# Mutational analysis of a minibinder against a Niveibacterium HAD domain-containing protein

The starting design was a helical, 67-residue minibinder that lay across helices and loops of a HAD domain-containing protein from Niveibacterium.

Target sequence: MILFLDYDGVLHPLNKKEAKFCRTDLLDAFLVEHPRIEVVLSTSWRQIFPLPALLDMLPSTIAERVIGTTPIFPSAAHEQPAGVREHECRTWLSRNGRGDAIWLALDDNPALFATPERVVLCDPLVGLTPETIDELRQRYRDDRVSEGYGIHF

Starting design: MTEEEKLEAFKKYAKENGYKVPGIDEKLFRIGLKYLKNLPPEEQVKFLAEMITNEDIEETLVKWRKQ

The predicted pose of the binder on its target:
């Protein structure tokens, strides 16, 4: 499975009270539990920073799972078209021979996705929570059942 | 400007905007300096300070792309 990962509103809340990347422990634990999940960065930070810089911002256990970044398309930050983040994600999948891959997005902005069942939403004022991680686990479990792996025994 | 002079300017900017610089933000600032060397030193500091201290970086990114 491909997990598309946002930074702002996910790995830290959008506030001045808490440090950037203060919510990474929950994601780290989830990725350790699921060694086959591959991560692709969808964060707006990719517009300025190259992949090595983006990896330096993450704990090494998360950074080791990252295989790329989504493509950058010209757009105004305030008036991004509906579903634009999903289009970026799907374009990455197509360009990397993963058009048939199961994927989920971990993001805080529902307007950027046309397929809400592929998005696990964070509250941007909170970031990742145990409840958000439980939703990730449930979606991953459901997707594995859909892959036709036997669950009757 | 040295890297330490840039960091002190960032801390001063943050303090003037009511923001304390935790150790992780200092790390982020140093990472950013590695990748912005094509800018004048004062613009490196200003951009990174805005990126790190802003609650919504999209306005900062739009401004930066238009320069």
């Amino acid at each position: 499975m491909i997990l598309f990962l946002d930074y702002d509103g996910v790995l830290h809340p959008l506030n001045k009270k808490e440090a950037k990347f203060c919510r990474t422990d929950l994601l780290d634990a989830f990725l350790v539990e699921h060694p086959r999940i591959e991560v692709v960065l969808s964060t707006s930070w990719r517009q300025i920073f190259p992949l090595p810089a983006l990896l330096d911002m993450l704990p090494s256990t998360i950074a080791e799972r990252v295989i790329g970044t989504t493509p950058i398309f010209p757009s105004a930050a305030h008036e991004q078209p509906a579903g634009v983040r999903e289009h970026e994600c799907r374009t990455w999948l197509s360009r990397n021979g993963r058009g048939d891959a199961i994927w989920l997005a971990l993001d805080d902005n529902p307007a950027l996705f046309a397929t809400p069942e592929r998005v696990v939403l964070c509250d941007p004022l909170v970031g990742l929570t145990p409840e958000t991680i439980d939703e990730l686990r449930q979606r991953y479990r459901d997707d594995r059942v859909s892959e036709g792996y036997g669950i009757h025994f | 400007m040295t890297e330490e002079e840039k960091l002190e300017a960032f801390k001063k900017y943050a303090k003037e905007n009511g923001y304390k610089v935790p150790g992780i933000d200092e790390k982020l600032f140093r990472i950013g300096l590695k990748y912005l060397k094509n800018l004048p030193p004062e613009e490196q500091v200003k951009f990174l300070a805005e990126m790190i201290t802003n609650e919504d970086i999209e306005e900062t990114l739009v401004k930066w792309r238009k320069q």

The structures and binding effects described here, however reasonable, were computed and not measured.

In binder helix 2, I24 met target A19, while L28, I31 and Y35 covered a surface running from target K20 and F21 through M57 to P50. Binder K34 formed a salt bridge with target D56. In helix 3, F47 and M51 rested on target I48 and W45, respectively, and the following loop ran beside target N15, K16 and K20. Helix 4 set I57 against target D8 and W45 and L61 against target S44 and I48, while its E58 and R65 hydrogen-bonded to target S44 and Q47.

This was the first working design. All mutations were in the binder, and each design was compared with the working design at that point.

## 1. E55Y, E58I and E59T

Together, E55Y, E58I and E59T left predicted binding about unchanged. In the loop, Y55 kept target N15 but exchanged K16 for K20. In helix 4, I58 touched target S44 and Q80 without the former hydrogen bond, and position 59 made no lasting contact. Binder R65 also lost its bond to target Q47, so gains and losses may have balanced.

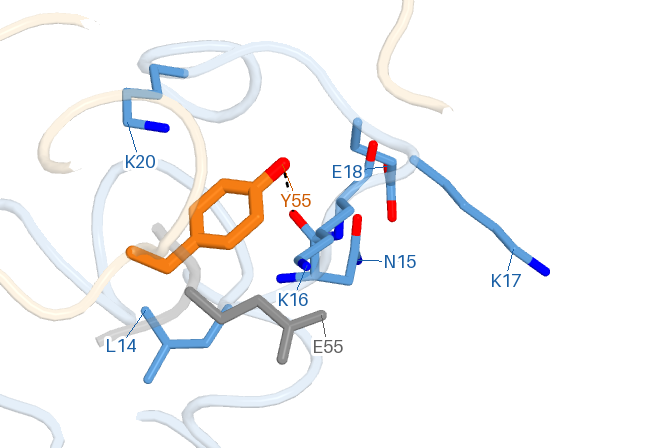
E55Y near target L14, N15, K16, K17, E18 and K20, with the old side chain gray, the new one orange and target residues blue. These views use one predicted model apiece and draw its polar contacts as dashes; only those that persist from model to model count as bonds in the text.

## 2. R65T

R65T, in helix 4, scored level with the working design. The shorter threonine gave up the hydrogen bond to target Q47 and only grazed I48 and H78. That bond was perhaps dispensable, or offset by new contacts from binder D25 to target A19 and K20.

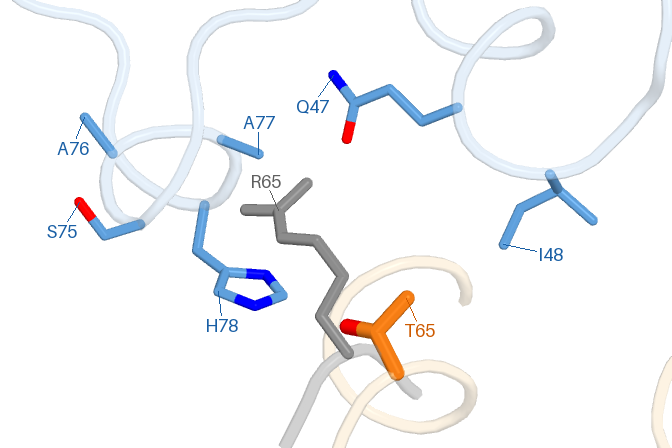
R65T beside target Q47, I48 and H78.

## 3. K6L, I31A and L48A

The combination of K6L, I31A and L48A was strongly disfavored by the calculation. The binder could not be placed reliably. Previously, I31 had rested on target D56 and M57, L48 had brushed target F49, and K6 in helix 1 had no stable partner. Lost hydrophobic bulk in helices 2 and 3 was a plausible cause, although no mutation was isolated.

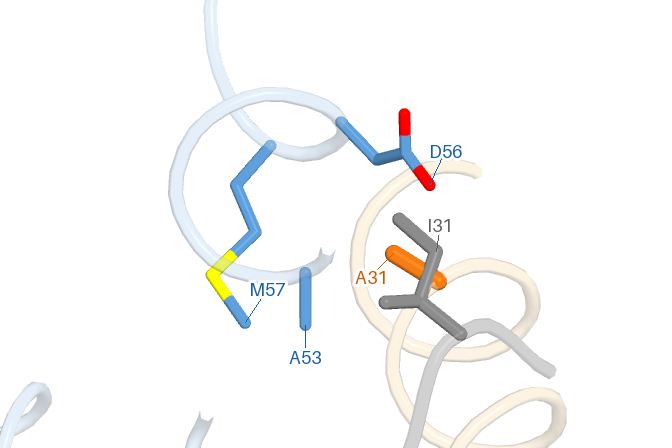
I31A with target A53, D56 and M57.

## 4. K27H

K27H, in helix 2, was computed to be neutral. Lysine had made only glancing contact with target D56, whereas histidine hydrogen-bonded to its backbone. The new bond may have done little more than replace bonds to water.

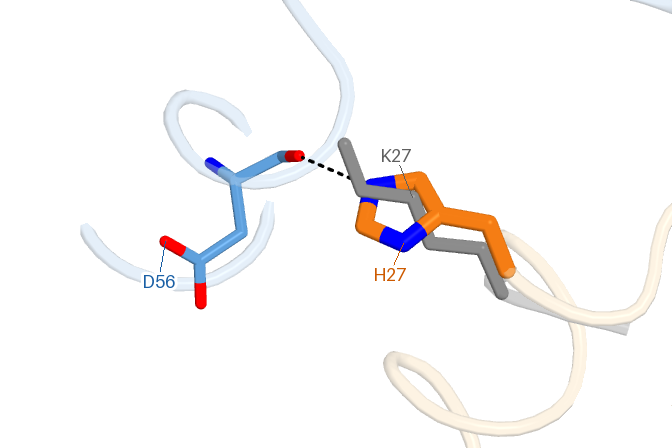
K27H next to target D56.

## 5. L61V

With L61V, the design was about as likely to bind as before, by the model. Valine retained the helix 4 contacts with target S44 and I48 and added Q47, while binder E58 gained a salt bridge to target R85. A smaller hydrophobic side chain apparently sufficed.

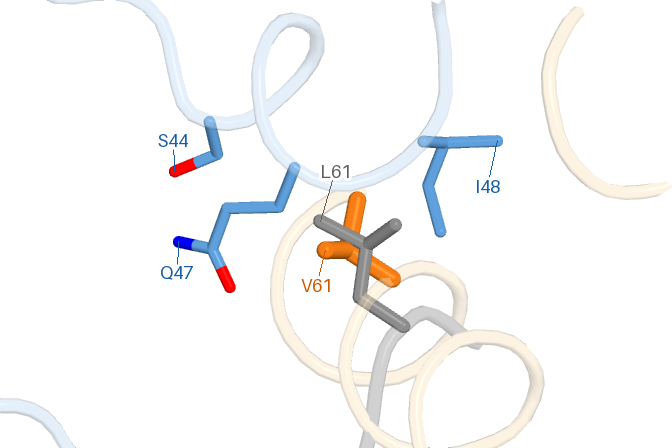
L61V against target S44, Q47 and I48.

## 6. E58R

The charge reversal E58R had no clear effect on predicted binding. The hydrogen bond from this helix 4 position moved from target S44 to Q80, suggesting that either charge could find a partner. Elsewhere, binder D56 came close to target D8, a potentially repulsive pairing of acids.

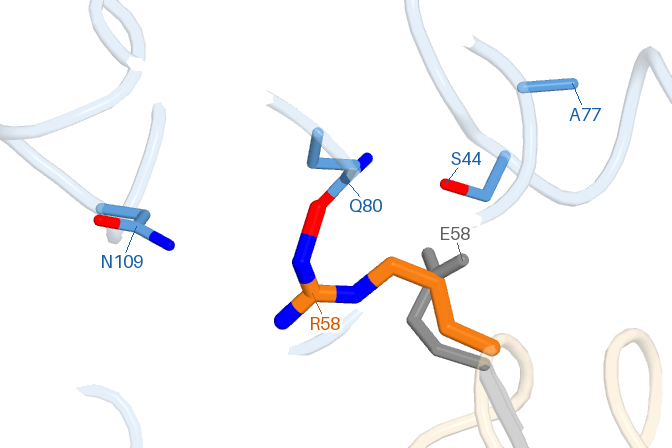
E58R among target S44, A77, Q80 and N109.

## 7. Y35N, E58A and R65H

The design carrying Y35N, E58A and R65H scored far below the working design. No dependable binding mode emerged. The mutations removed the ring that had covered target P50, P52 and A53, along with the side chains bonded to target S44 and Q47. Because positions 58 and 65 had tolerated other changes, Y35N was the likeliest cause, though unproven.

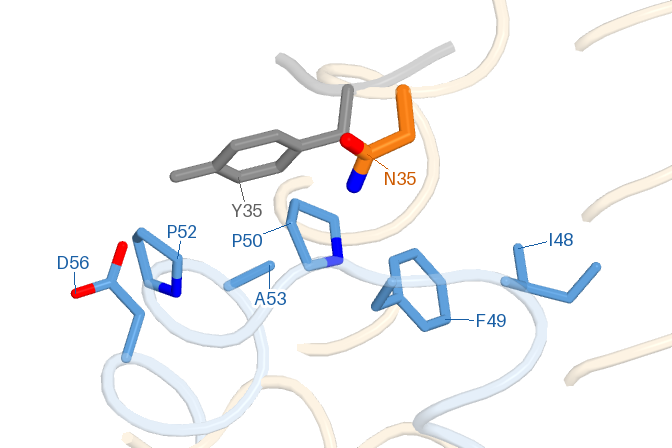
Y35N, laid onto the earlier design's pose, with target I48, F49, P50, P52, A53 and D56.

## 8. I31L

I31L was neither favored nor disfavored by the calculation. Leucine lay against target D56 and M57 just as isoleucine had, consistent with a helix 2 site that accepted either shape of a similarly sized hydrophobic group.

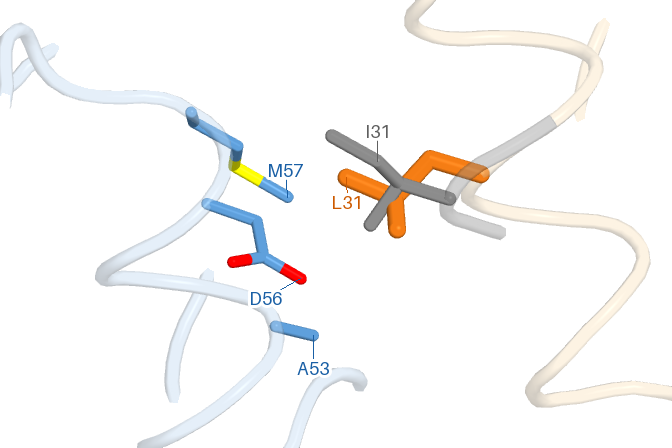
I31L facing target A53, D56 and M57.

## 9. E59Q

E59Q scored about the same as the working design. Neither glutamate nor glutamine at this helix 4 position engaged the target consistently, which probably explained why the charge mattered little.

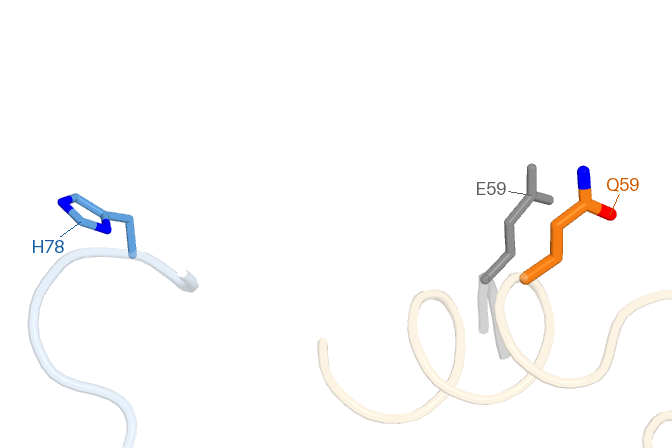
E59Q shown with target H78.

## 10. E55W, L61N and R65Y

Combining E55W, L61N and R65Y was predicted to diminish binding. The binder shifted, and its I57 left target D8. W55 still met target N15 and K16, but N61 lost leucine's hold on target S44 and I48, and Y65 leaned on target I48 instead of bonding to Q47. Since valine had been tolerated at 61, the polar asparagine may have been responsible, but the aromatic substitutions could also have contributed.

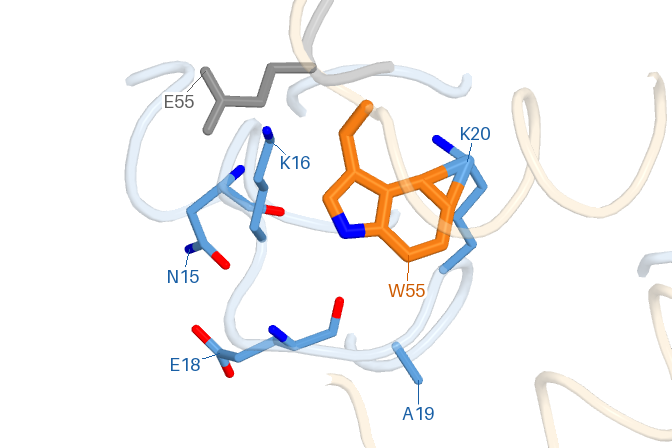
E55W near target N15, K16, E18, A19 and K20.

## 11. E55H

E55H made little difference to computed binding. Histidine kept the loop's contacts with target N15 and K16 and added L14, while binder I57 lost contact with target D8. A negative charge at 55 thus seemed unnecessary, despite the nearby target lysines.

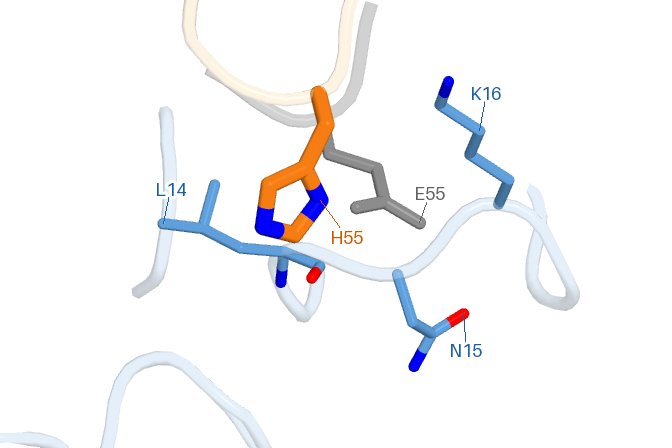
E55H alongside target L14, N15 and K16.

## 12. L28Y, N54D and E59N

With L28Y, N54D and E59N, the design was less likely to bind, by the model. Its position on the target became uncertain. Tyrosine may have been too large where L28 had fitted against target K20, F21 and M57, or aspartate may have disturbed the loop where N54 had made a backbone hydrogen bond with target K20. These effects could not be separated. The starting sequence remained the working design.

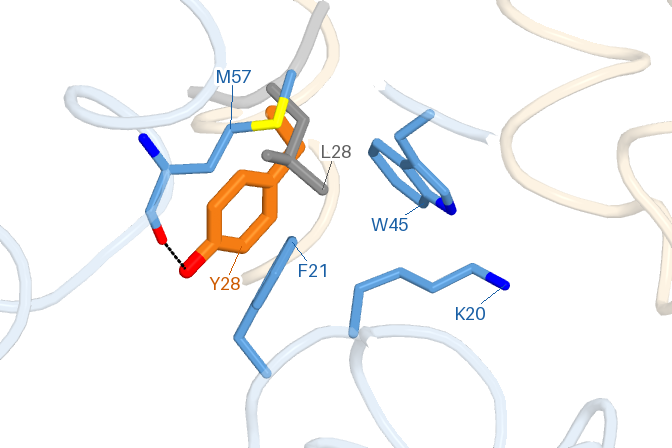
L28Y with target K20, F21, W45 and M57.

## 13. F47L, D56S and E58N

The set F47L, D56S and E58N was favored by the calculation and became the working design. In helix 3, L47 preserved the contact with target I48. Loop residue S56 settled against target D8, which the aspartate had not steadily engaged, and binder I57 now made a backbone hydrogen bond to that same residue. N58 bonded to target Q80 as well as S44. Removing negative charge near target D8 may have eased the approach, although no single mutation could be credited.

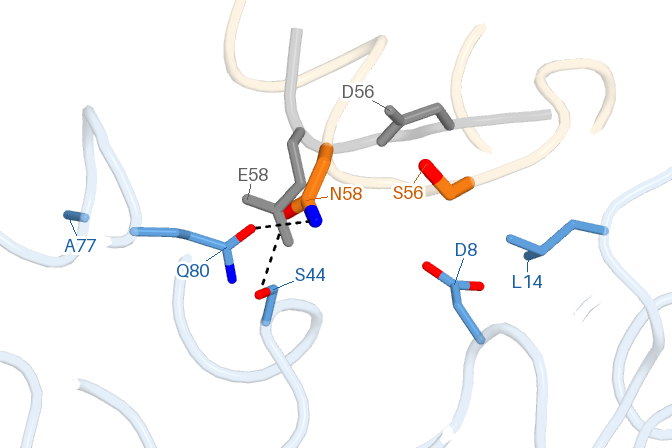
E58N and D56S with target D8, L14, S44, A77 and Q80.

## 14. P22K

P22K was predicted to boost binding greatly and was carried forward. Proline, in the loop before helix 2, had scarcely reached target A19. Lysine lay along target E18 and A19 and hydrogen-bonded to the backbone of K16, although binder E55 lost a backbone bond with target K20. The longer, flexible side chain probably suited this target loop, and its positive charge may have complemented E18.

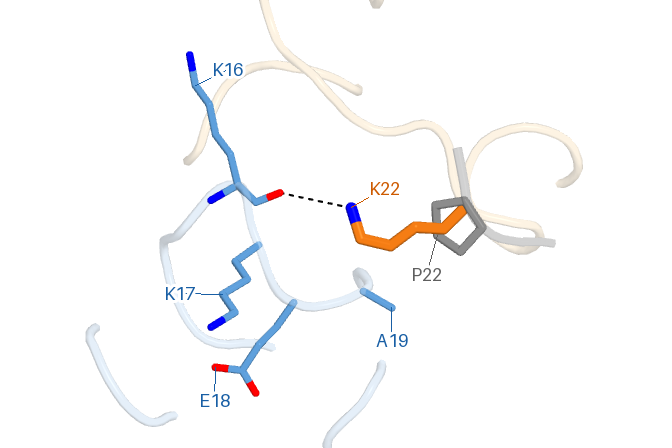
P22K beside target K16, K17, E18 and A19.

## 15. I57A

I57A, at the start of helix 4, scored above the working design and was retained. Alanine kept the backbone hydrogen bond to target D8 and the contacts with S44 and W45. It no longer reached target I48, which binder M51 now touched, and binder N58 lost its bond to target S44. The small methyl group may have relieved crowding, and alanine's preference for helices could also have helped.

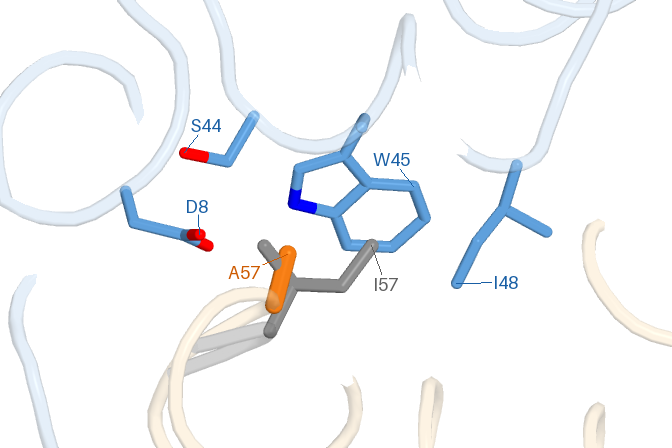
I57A against target D8, S44, W45 and I48.

## 16. Y35T

Y35T was computed to be unfavorable and was not kept. Tyrosine in helix 2 had spanned target P50, P52 and A53 and, in this working design, hydrogen-bonded to target D56. Threonine reached only target F49 and P50. Aromatic rings stack well on prolines, and new contacts elsewhere apparently failed to make up for the lost ring and bond.

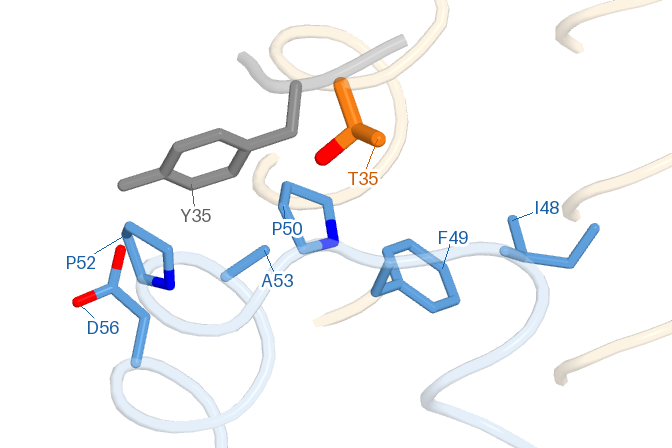
Y35T with target I48, F49, P50, P52, A53 and D56.

## 17. A57Q

A57Q made the design far less likely to bind, by the model, so alanine stayed. Glutamine only skimmed target D8, S44 and W45, and the backbone bond to D8 disappeared. The preceding binder loop also loosened: N54, E55 and S56 lost their respective interactions with target K20, L14 and D8. A long polar side chain seemed not to fit this confined site.

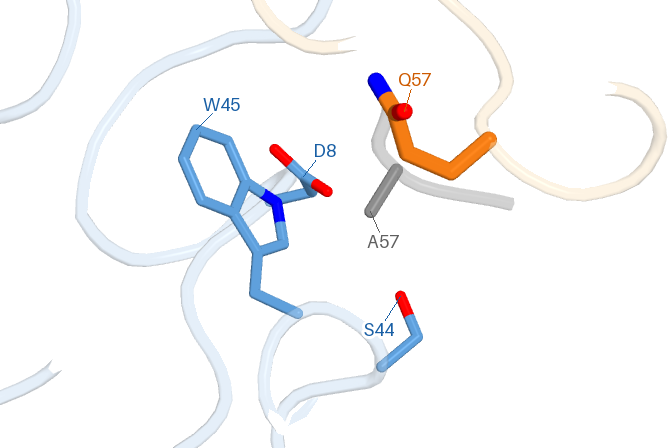
A57Q near target D8, S44 and W45.

## 18. S56Y

S56Y scored below the working design and was set aside. Tyrosine maintained serine's contact with target D8, reached L14 and hydrogen-bonded to D108. However, neighboring binder E55 lost contact with target N15 and K16, suggesting that the ring gained its interactions at the expense of the loop's fit.

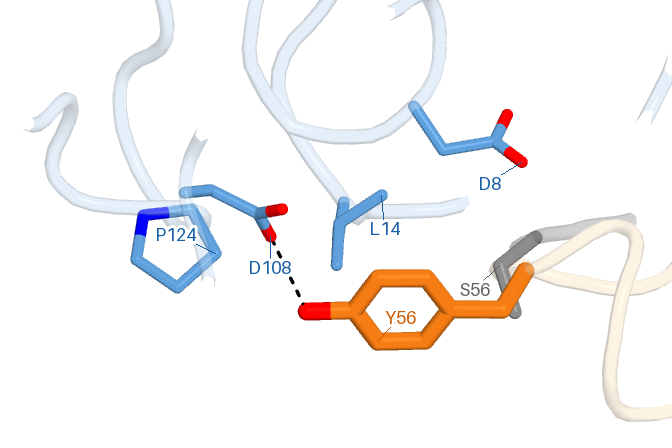
S56Y among target D8, L14, D108 and P124.

## The final design and the target's preferences

Design 15, carrying P22K, F47L, D56S, I57A and E58N, was the best overall. It scored far above the start, and its interface was predicted with confidence.

Final design: MTEEEKLEAFKKYAKENGYKVKGIDEKLFRIGLKYLKNLPPEEQVKLLAEMITNESANETLVKWRKQ

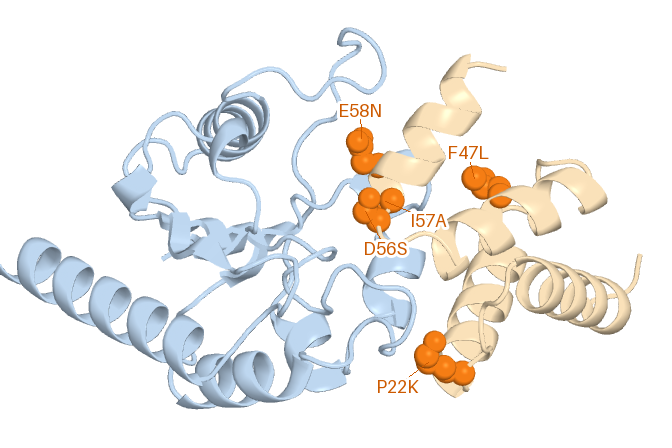
The final complex, with the target pale blue, the binder pale orange and side chains that differ from the start as orange spheres.

The predictions favored a hydrophobic center with polar contacts around it. Binder L28 and I31 covered target M57, the ring of Y35 lay over target P50, P52 and A53, and binder L47, L48 and M51 met the patch formed by target W45, I48 and F49. Isoleucine or leucine served at binder position 31, and leucine or valine at 61.

The clearest computed gains came from lysine at 22, reaching the target loop from K16 to A19, and alanine at 57, with its backbone bonded to target D8. Compact, uncharged polar residues at 56 and 58 were favored jointly with leucine at 47. Binder positions 27, 55, 58, 59 and 65 tolerated the single mutations tried in the starting design.

The calculations argued against threonine at 35, a bulky ring at 56 and, especially, glutamine at 57. Combinations that trimmed 31 and 48, enlarged 28, or placed asparagine at 35 or 61 were also disfavored, though individual causes remained uncertain. An extra hydrogen bond alone did not ensure better predicted binding, and close fit near target D8 appeared to matter more.